Designing a nanobody against aminoglycoside N(6')-acetyltransferase type 1

The target was aminoglycoside N(6')-acetyltransferase type 1, a bacterial enzyme that inactivates aminoglycoside antibiotics. The site spanned several strands and loops, mixing hydrophobic side chains with acidic ones.

Target sequence: MRALLWPGDHELEIGAHFDGGPATAAVFVVDLGDGRLGGFIEVGARAYAEGCDTSPVAYVEGWWVDEDLRRKGVGAALMRAGEAWARERGFAEIASDALIENAVSLAAHRALGFQEIERIVCFAKAL

Starting nanobody: QVQLQESGGGLVQPGGSLRLSCAASGTGFRLRYMGWYRQAPGKERELVASIFSFGTTRYAESVEGRFTISRDNVKNTLYLQMNSLKPEDTAMYYCRDYLTESWGQGTQVTVSS

A model of the two together, with the target as the first chain:
Amino acid sequence: MRALLWPGDHELEIGAHFDGGPATAAVFVVDLGDGRLGGFIEVGARAYAEGCDTSPVAYVEGWWVDEDLRRKGVGAALMRAGEAWARERGFAEIASDALIENAVSLAAHRALGFQEIERIVCFAKAL
Amino acid sequence: QVQLQESGGGLVQPGGSLRLSCAASGTGFRLRYMGWYRQAPGKERELVASIFSFGTTRYAESVEGRFTISRDNVKNTLYLQMNSLKPEDTAMYYCRDYLTESWGQGTQVTVSS
């Protein structure tokens, strides 16, 4: 999927990239054409996400916009690409997460229609 | 504070190979979205390769087919295998973690006949 963004006179393209990844996931990138990566979103599938009623559910694994491109609609365009990917594959729901202290990400999620479901503490142990 | 430290640079003849390493420390999180950048004298820093959470990779057109990005999640180390090196690959190479927006200090690669 390709989408064009017009922050002023600058032309930005969102392209899908699947090299080396699983067939059940997608990466969409903003290529600045000058040797910079302007942003990306990685979406996949999870068997379960809190607050969702369907399984599998589409899941935003990573969502990043370069500092120079923030507040110009790039993040929203990346999310729309990930959502379109998910709709094409029959997912009825999409879920995401963010670090609790990342106020920018929390606000961006809310602006794009995500509802906060829970806050968690994660534990891991090597065996 | 995430800290990134590159190693493996050096002087090599055209057609040679080098393997760069980037060791990550200072975090309990595994870094999932990382990349290699390079900066030649007088030029802007440019993307060389990126690796994403599920192993998807992306390469600059100038290095595709010659360079391979990879990651060892157990060692929390990012790699760049550079084959068929050209004088145009001469640059300072930097490791980056996208989500923390962290950069390493760089390692010099010089390809000279």
């Amino acid at each position: 999927m390709r989408a064009l963004l017009w922050p002023g006179d600058h032309e930005l393209e969102i392209g899908a990239h699947f090299d080396g990844g699983p067939a059940t996931a997608a990466v969409f990138v903003v290529d600045l054409g000058d040797g910079r990566l302007g942003g990306f979103i990685e979406v996949g599938a999870r068997a379960y996400a809190e607050g969702c009623d369907t399984s599998p559910v589409a899941y935003v694994e990573g969502w990043w916009v370069d500092e120079d491109l923030r507040r110009k609609g790039v993040g929203a365009a990346l999310m729309r690409a990930g959502e379109a990917w998910a709709r094409e594959r029959g997912f009825a729901e999409i879920a995401s997460d963010a670090l609790i202290e990342n106020a920018v990400s929390l606000a961006a999620h809310r602006a794009l229609g995500f509802q906060e479901i829970e806050r968690i503490v994660c534990f891991a142990k090597a065996l | 504070q995430v800290q990134l430290q590159e190693s493996g640079g050096g002087l090599v003849q055209p057609g040679g190979s080098l393997r760069l390493s980037c060791a990550a420390s200072g975090t309990g999180f595994r870094l999932r979205y990382m990349g290699w950048y390079r900066q030649a004298p007088g030029k802007e820093r440019e993307l060389v390769a990126s690796i994403f959470s599920f192993g998807t990779t992306r390469y600059a057109e100038s290095v595709e087919g010659r360079f391979t990005i990879s990651r060892d999640n157990v060692k929390n180390t990012l790699y760049l295998q550079m084959n068929s090196l050209k004088p145009e690959d001469t640059a300072m190479y930097y490791c980056r973690d996208y989500l923390t927006e962290s950069w390493g200090q760089g390692t010099q690669v010089t390809v000279s006949s």

Each chain is numbered sequentially, without an antibody numbering scheme. All structures and binding effects described here were predicted by computation, and none was measured.

Initially, the binder's CDR1 loop met target Phe40, Glu42 and Glu61, CDR2 reached from there to target His17 and Asp19, and CDR3 lay against target Trp64. Each variant was made from the template, meaning the best design so far.

1. As a result of serine in place of Thr57 in CDR2, predicted affinity held. The threonine's backbone had hydrogen-bonded to target His17 and Asp19, whereas serine only grazed Asp19. A new bond from binder Thr56 to the Asp19 backbone may have compensated. The template was unchanged.

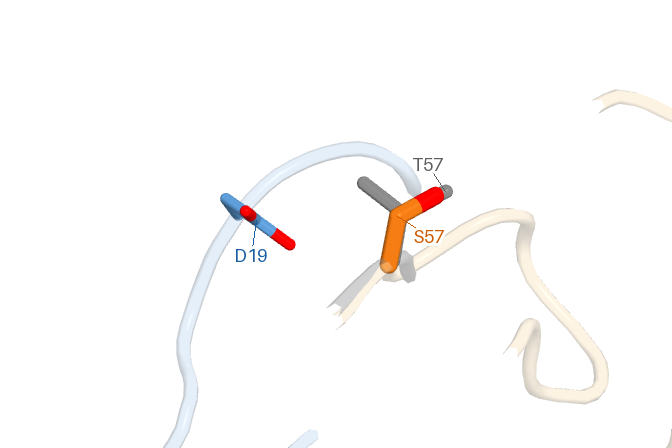
Serine (orange) in place of Thr57 (gray), with target Asp19 (blue). Throughout, dashed lines are the polar contacts of just the one model drawn; the text goes by what most predictions agree on, which may be fewer bonds.

2. Phenylalanine in place of Tyr33 in CDR1 was predicted to be affinity-enhancing. The ring still rested against target Phe40, Glu42, Glu61 and Gly62, but its hydrogen bonds were gone, and binder Ser53 gained one to Glu42. Perhaps the hydroxyl's bonds had not repaid the cost of removing it from water. This variant became the template.

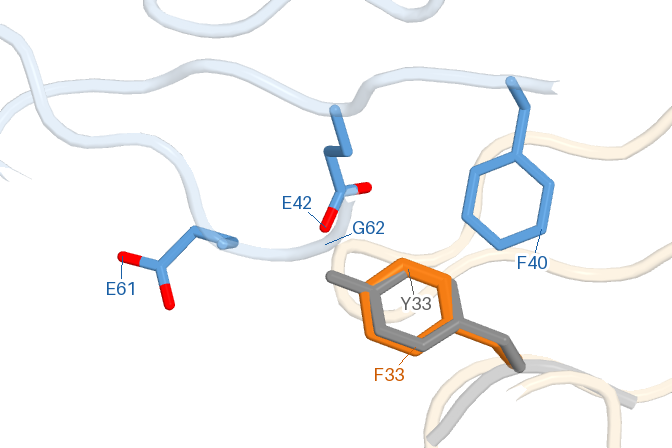
Phenylalanine in place of Tyr33, with target Phe40, Glu42, Glu61 and Gly62.

3. The variant with leucine in place of Phe33 seemed, as modelled, to bind less strongly than the template. Leucine reached target Phe40 but no longer Glu42, Glu61 or Gly62, and binder Tyr98 lost its backbone hydrogen bond to target Trp64. A broad ring apparently filled this space better, and Phe33 stayed.

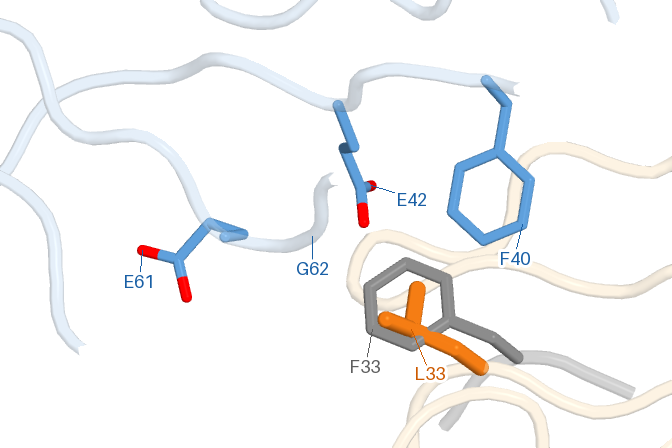
Leucine in place of Phe33, with target Phe40, Glu42, Glu61 and Gly62.

4. In silico, leucine in place of Phe52, asparagine in place of Gly55 and isoleucine in place of Thr57 together lowered affinity. Position 52 lost target Val27, positions 55 and 57 made no lasting contact, and binder Phe54 lost its backbone bond to target Glu42. CDR2 appeared to sit less snugly, though no single mutation could be blamed. None was kept.

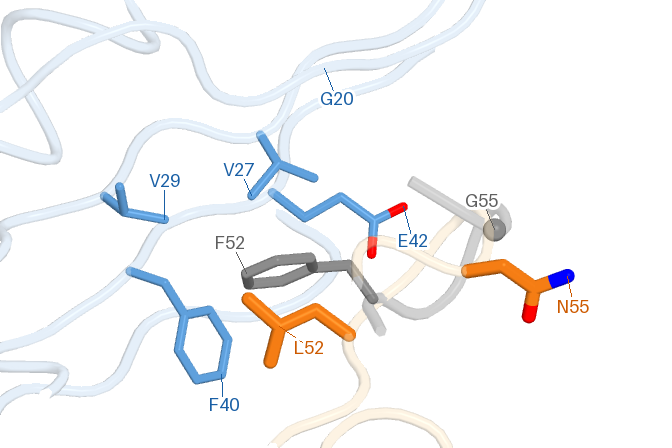
Leucine in place of Phe52 and asparagine in place of Gly55, with target Gly20, Val27 and Phe40.

5. With arginine in place of Phe29 in CDR1 and methionine in place of Leu99 in CDR3, the complex was predicted to be tighter than with the template. Arg29 leaned on the target's own Leu99, where phenylalanine had lacked a stable contact in the template. Binder Met99, like the leucine before it, only brushed target Phe40, Trp63 and Trp64. The added packing may have helped, but the mutations were not tested separately. Both were carried forward.

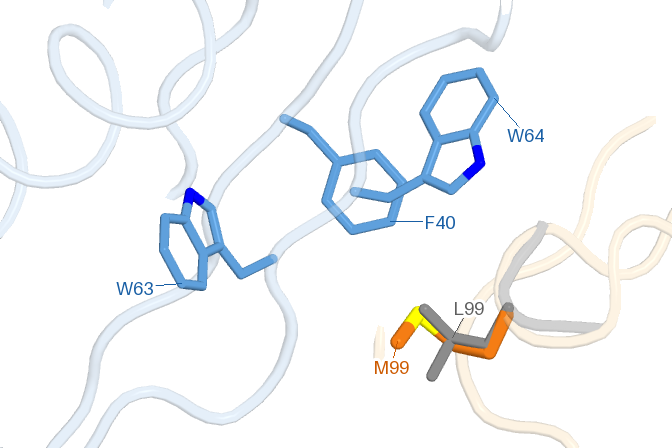
Methionine in place of binder Leu99, with target Phe40, Trp63 and Trp64.

6. After threonine was put in place of Gly55, the modelled binder held the target more loosely than the template did. Glycine had skimmed target Asp19, Gly20 and Gly21. Threonine missed Gly21, and neighbouring binder Thr56 lost its packing against target His17 and Phe18. A branched side chain may have distorted this part of CDR2. Glycine stayed.

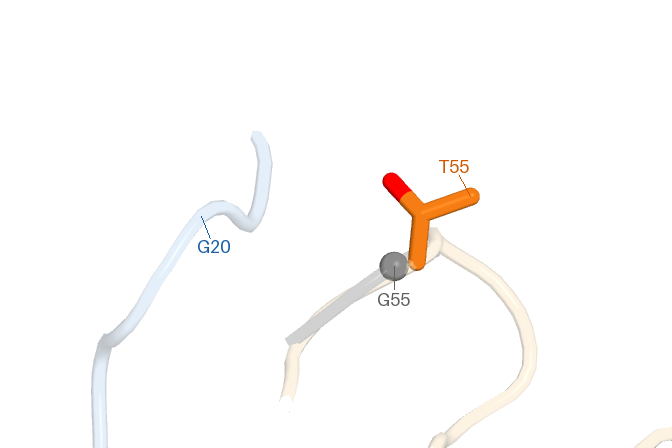
Threonine in place of Gly55, with target Gly20.

7. As a result of aspartate in place of Phe54, lysine in place of Arg58 and asparagine in place of Tyr98, predicted affinity fell sharply. In the template, Phe54 had covered target Pro22, Ala25, Glu42 and Glu61, Arg58 had formed a salt bridge with target Asp31, and Tyr98 had lain against target Leu37, Phe40 and Trp64. The variant could not be placed reliably, so its contacts were unknown. Losing two rings and bringing an acid near glutamates were plausible causes. It was discarded.

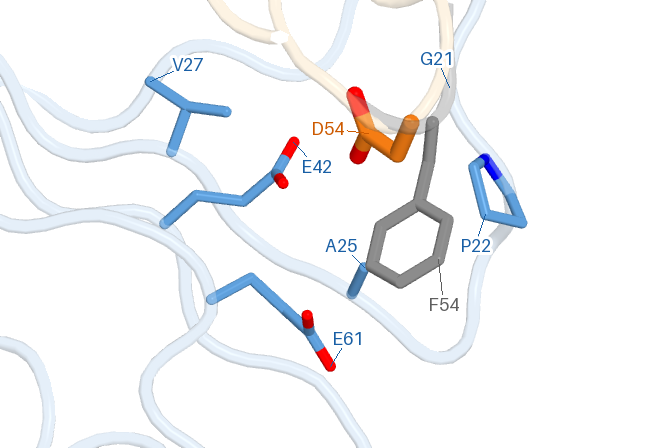
Aspartate in place of Phe54, overlaid on the template's pose, with target Pro22, Ala25, Glu42 and Glu61.

8. Serine in place of Thr57, now tried on the newer template, was predicted to be affinity-neutral. The backbone bond to target His17 survived, while that to Asp19 was lost at no apparent cost. Threonine remained.

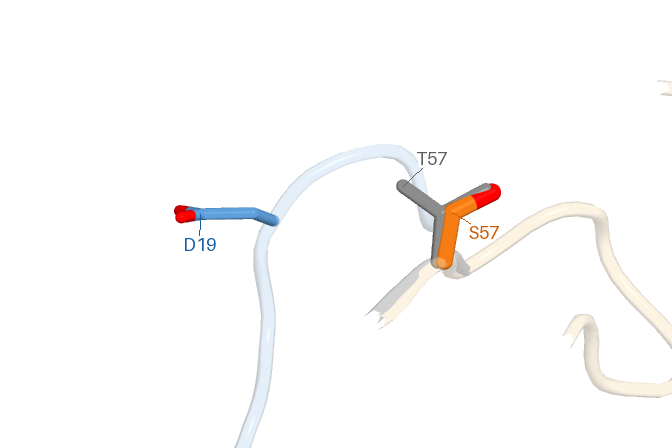
Serine in place of Thr57, with target Asp19.

9. The variant with methionine in place of Arg32 and aspartate in place of Ser53 seemed, by prediction, to bind far less strongly than the template. CDR1 lost its salt bridge and hydrogen bond to target Glu61. In CDR2, Asp53 kept only the backbone bond to target Glu42 and set a negative charge beside both glutamates. Lost attraction and added repulsion probably combined, and neither mutation was kept.

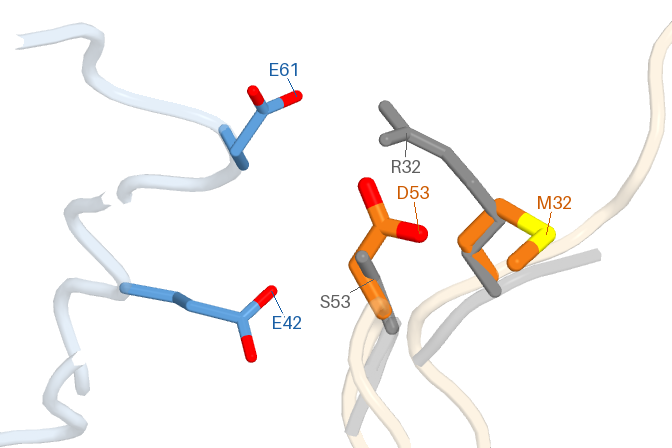
Aspartate in place of Ser53 and methionine in place of Arg32, with target Glu42 and Glu61.

10. In silico, tyrosine in place of Phe54 left affinity about the same. It preserved this CDR2 residue's contacts, adding packing against target Gly44 and a hydrogen bond to target Glu61. The cost of stripping water from the hydroxyl may have cancelled those gains. The template stood.

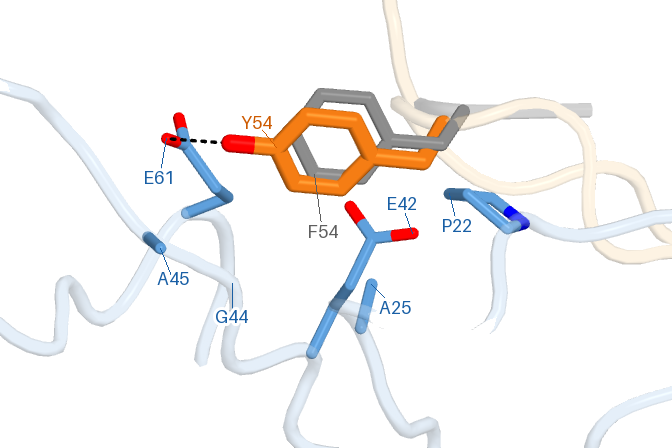
Tyrosine in place of Phe54, with target Pro22, Ala25, Glu42, Gly44 and Glu61.

11. With glutamine in place of Thr57, the complex was expected to be about as tight as with the template. The bonds to target His17 and Asp19 persisted. Both came from the binder's backbone, which probably explained the tolerance for a different side chain. Glutamine was not adopted.

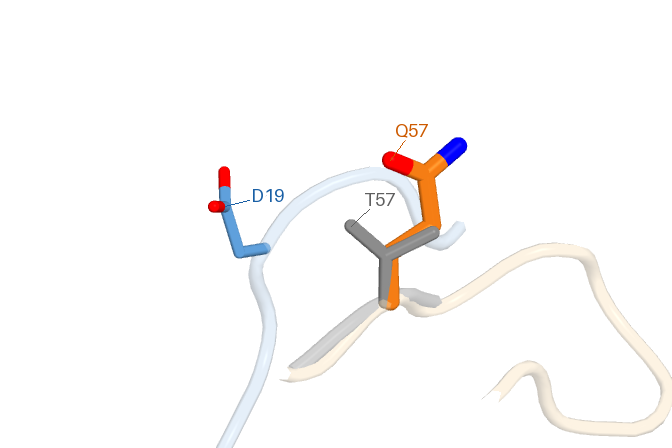
Glutamine in place of Thr57, with target Asp19.

12. After leucine was put in place of Phe54, tyrosine in place of Arg58 and asparagine in place of Glu101, the modelled binder held the target more tightly than the template did. Leu54 kept the ring's contacts. Tyr58 traded the salt bridge with target Asp31 for a hydrogen bond and added packing against target Val29. In CDR3, Asn101 gave up bonds to target Trp64 and Arg70, while binder Arg96 settled against that tryptophan. Better packing may have outweighed the lost polar contacts, though the credit could not be divided. All three entered the template.

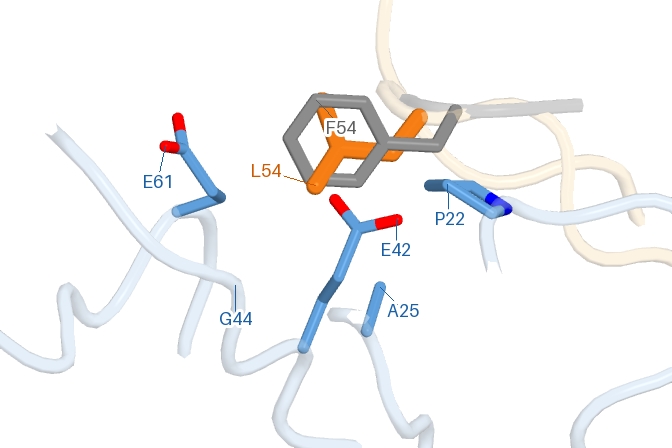
Leucine in place of Phe54, with target Pro22, Ala25, Glu42 and Glu61.

13. As a result of phenylalanine in place of Tyr98 in CDR3, computed affinity dropped steeply. The ring still met target Leu37, Phe40 and Trp64, but the residue's backbone bond to Trp64 disappeared. Binder Met99 also lost packing against target Phe40, as did binder Tyr58 against target Asp31. The hydroxyl may have helped position the loop, although the contacts did not fully explain so large a loss. Tyrosine stayed.

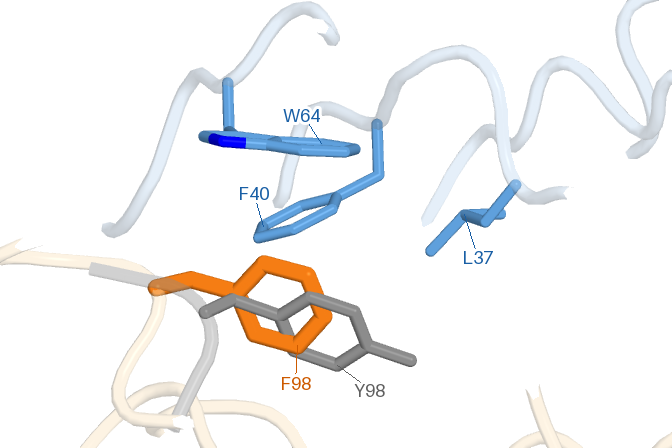
Phenylalanine in place of Tyr98, with target Leu37, Phe40 and Trp64.

14. Tyrosine in place of Phe52, together with serine in place of Gly55, was predicted to be strongly affinity-reducing. Tyr52 still lay against target Val27 and Phe40, and Ser55 kept glycine's glancing contacts, so the contacts offered no explanation. A hydroxyl in hydrophobic surroundings or strain in CDR2 remained possibilities. Both mutations were dropped.

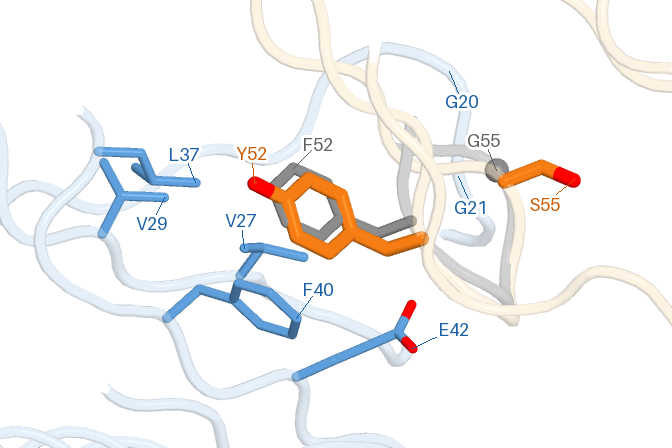
Tyrosine in place of Phe52 and serine in place of Gly55, with target Gly20, Gly21, Val27 and Phe40.

15. The variant with tyrosine in place of Phe33, histidine in place of Tyr58 and lysine in place of Arg96 seemed, as modelled, to bind less strongly than the template. Tyr33 regained its original hydrogen bonds, and His58 bonded to target His17 and Asp31 but lost Val29. Lys96 lacked arginine's salt bridge to target Asp66 and scarcely reached Trp64. The added hydrogen bonds apparently did not offset these losses, and the template was retained.

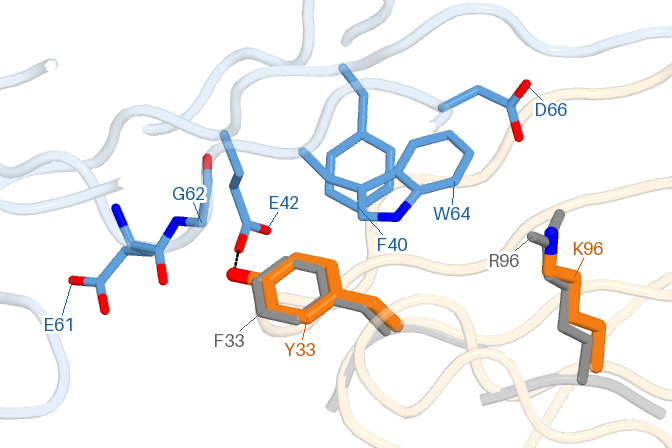
Tyrosine in place of Phe33 and lysine in place of Arg96, with target Phe40, Glu42, Trp64 and Asp66.

16. In silico, histidine in place of Tyr98 lowered affinity. It preserved the packing against target Leu37, Phe40 and Trp64 and the backbone bond to Trp64, but binder Met99 again slipped from Phe40. Keeping that bond may explain why histidine cost less than phenylalanine had. Tyr98 remained.

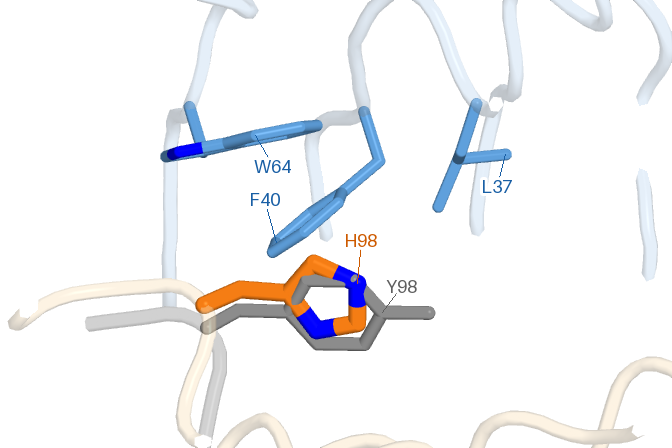
Histidine in place of Tyr98, with target Leu37, Phe40 and Trp64.

The best design was variant 12, which had a confidently modelled interface and was predicted to bind far better than the starting nanobody. It differed from the start by carrying Arg29, Phe33, Leu54, Tyr58, Met99 and Asn101.

Final sequence: QVQLQESGGGLVQPGGSLRLSCAASGTGRRLRFMGWYRQAPGKERELVASIFSLGTTYYAESVEGRFTISRDNVKNTLYLQMNSLKPEDTAMYYCRDYMTNSWGQGTQVTVSS

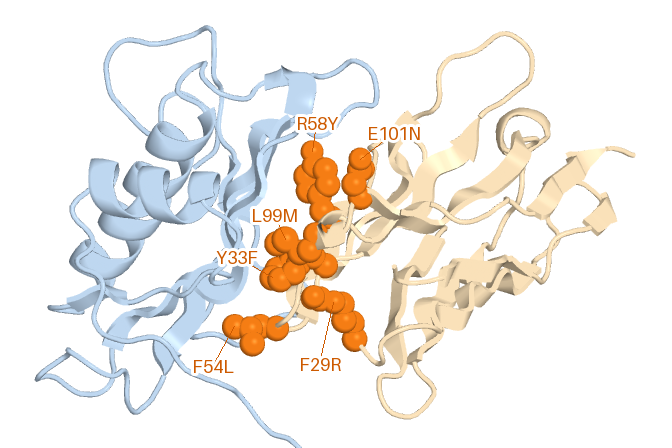
The final complex, with the target pale blue, the binder pale orange and side chains that differ from the start as orange spheres.

Overall, the predictions favored a binder that surrounded target Phe40 with rings: phenylalanine at 33 and 52, and tyrosine at 98, with Met99 alongside. At the acidic patch of target Glu42 and Glu61, they favored a positive Arg32 and a small, neutral Ser53. Binder Tyr58 covered target His17, Val29 and Asp31, while binder Arg96 engaged target Trp64 and Asp66. The evidence for binder positions 32, 52, 53, 58, 96 and 99 came only from combined mutations.

Elsewhere in the binder, the predictions favored glycine at 55, accepted leucine or an aromatic ring at 54, and tolerated serine or glutamine at 57. They argued against acids near the target's glutamates, a smaller side chain at 33, replacing Tyr98, and assuming that an extra hydrogen bond would strengthen binding.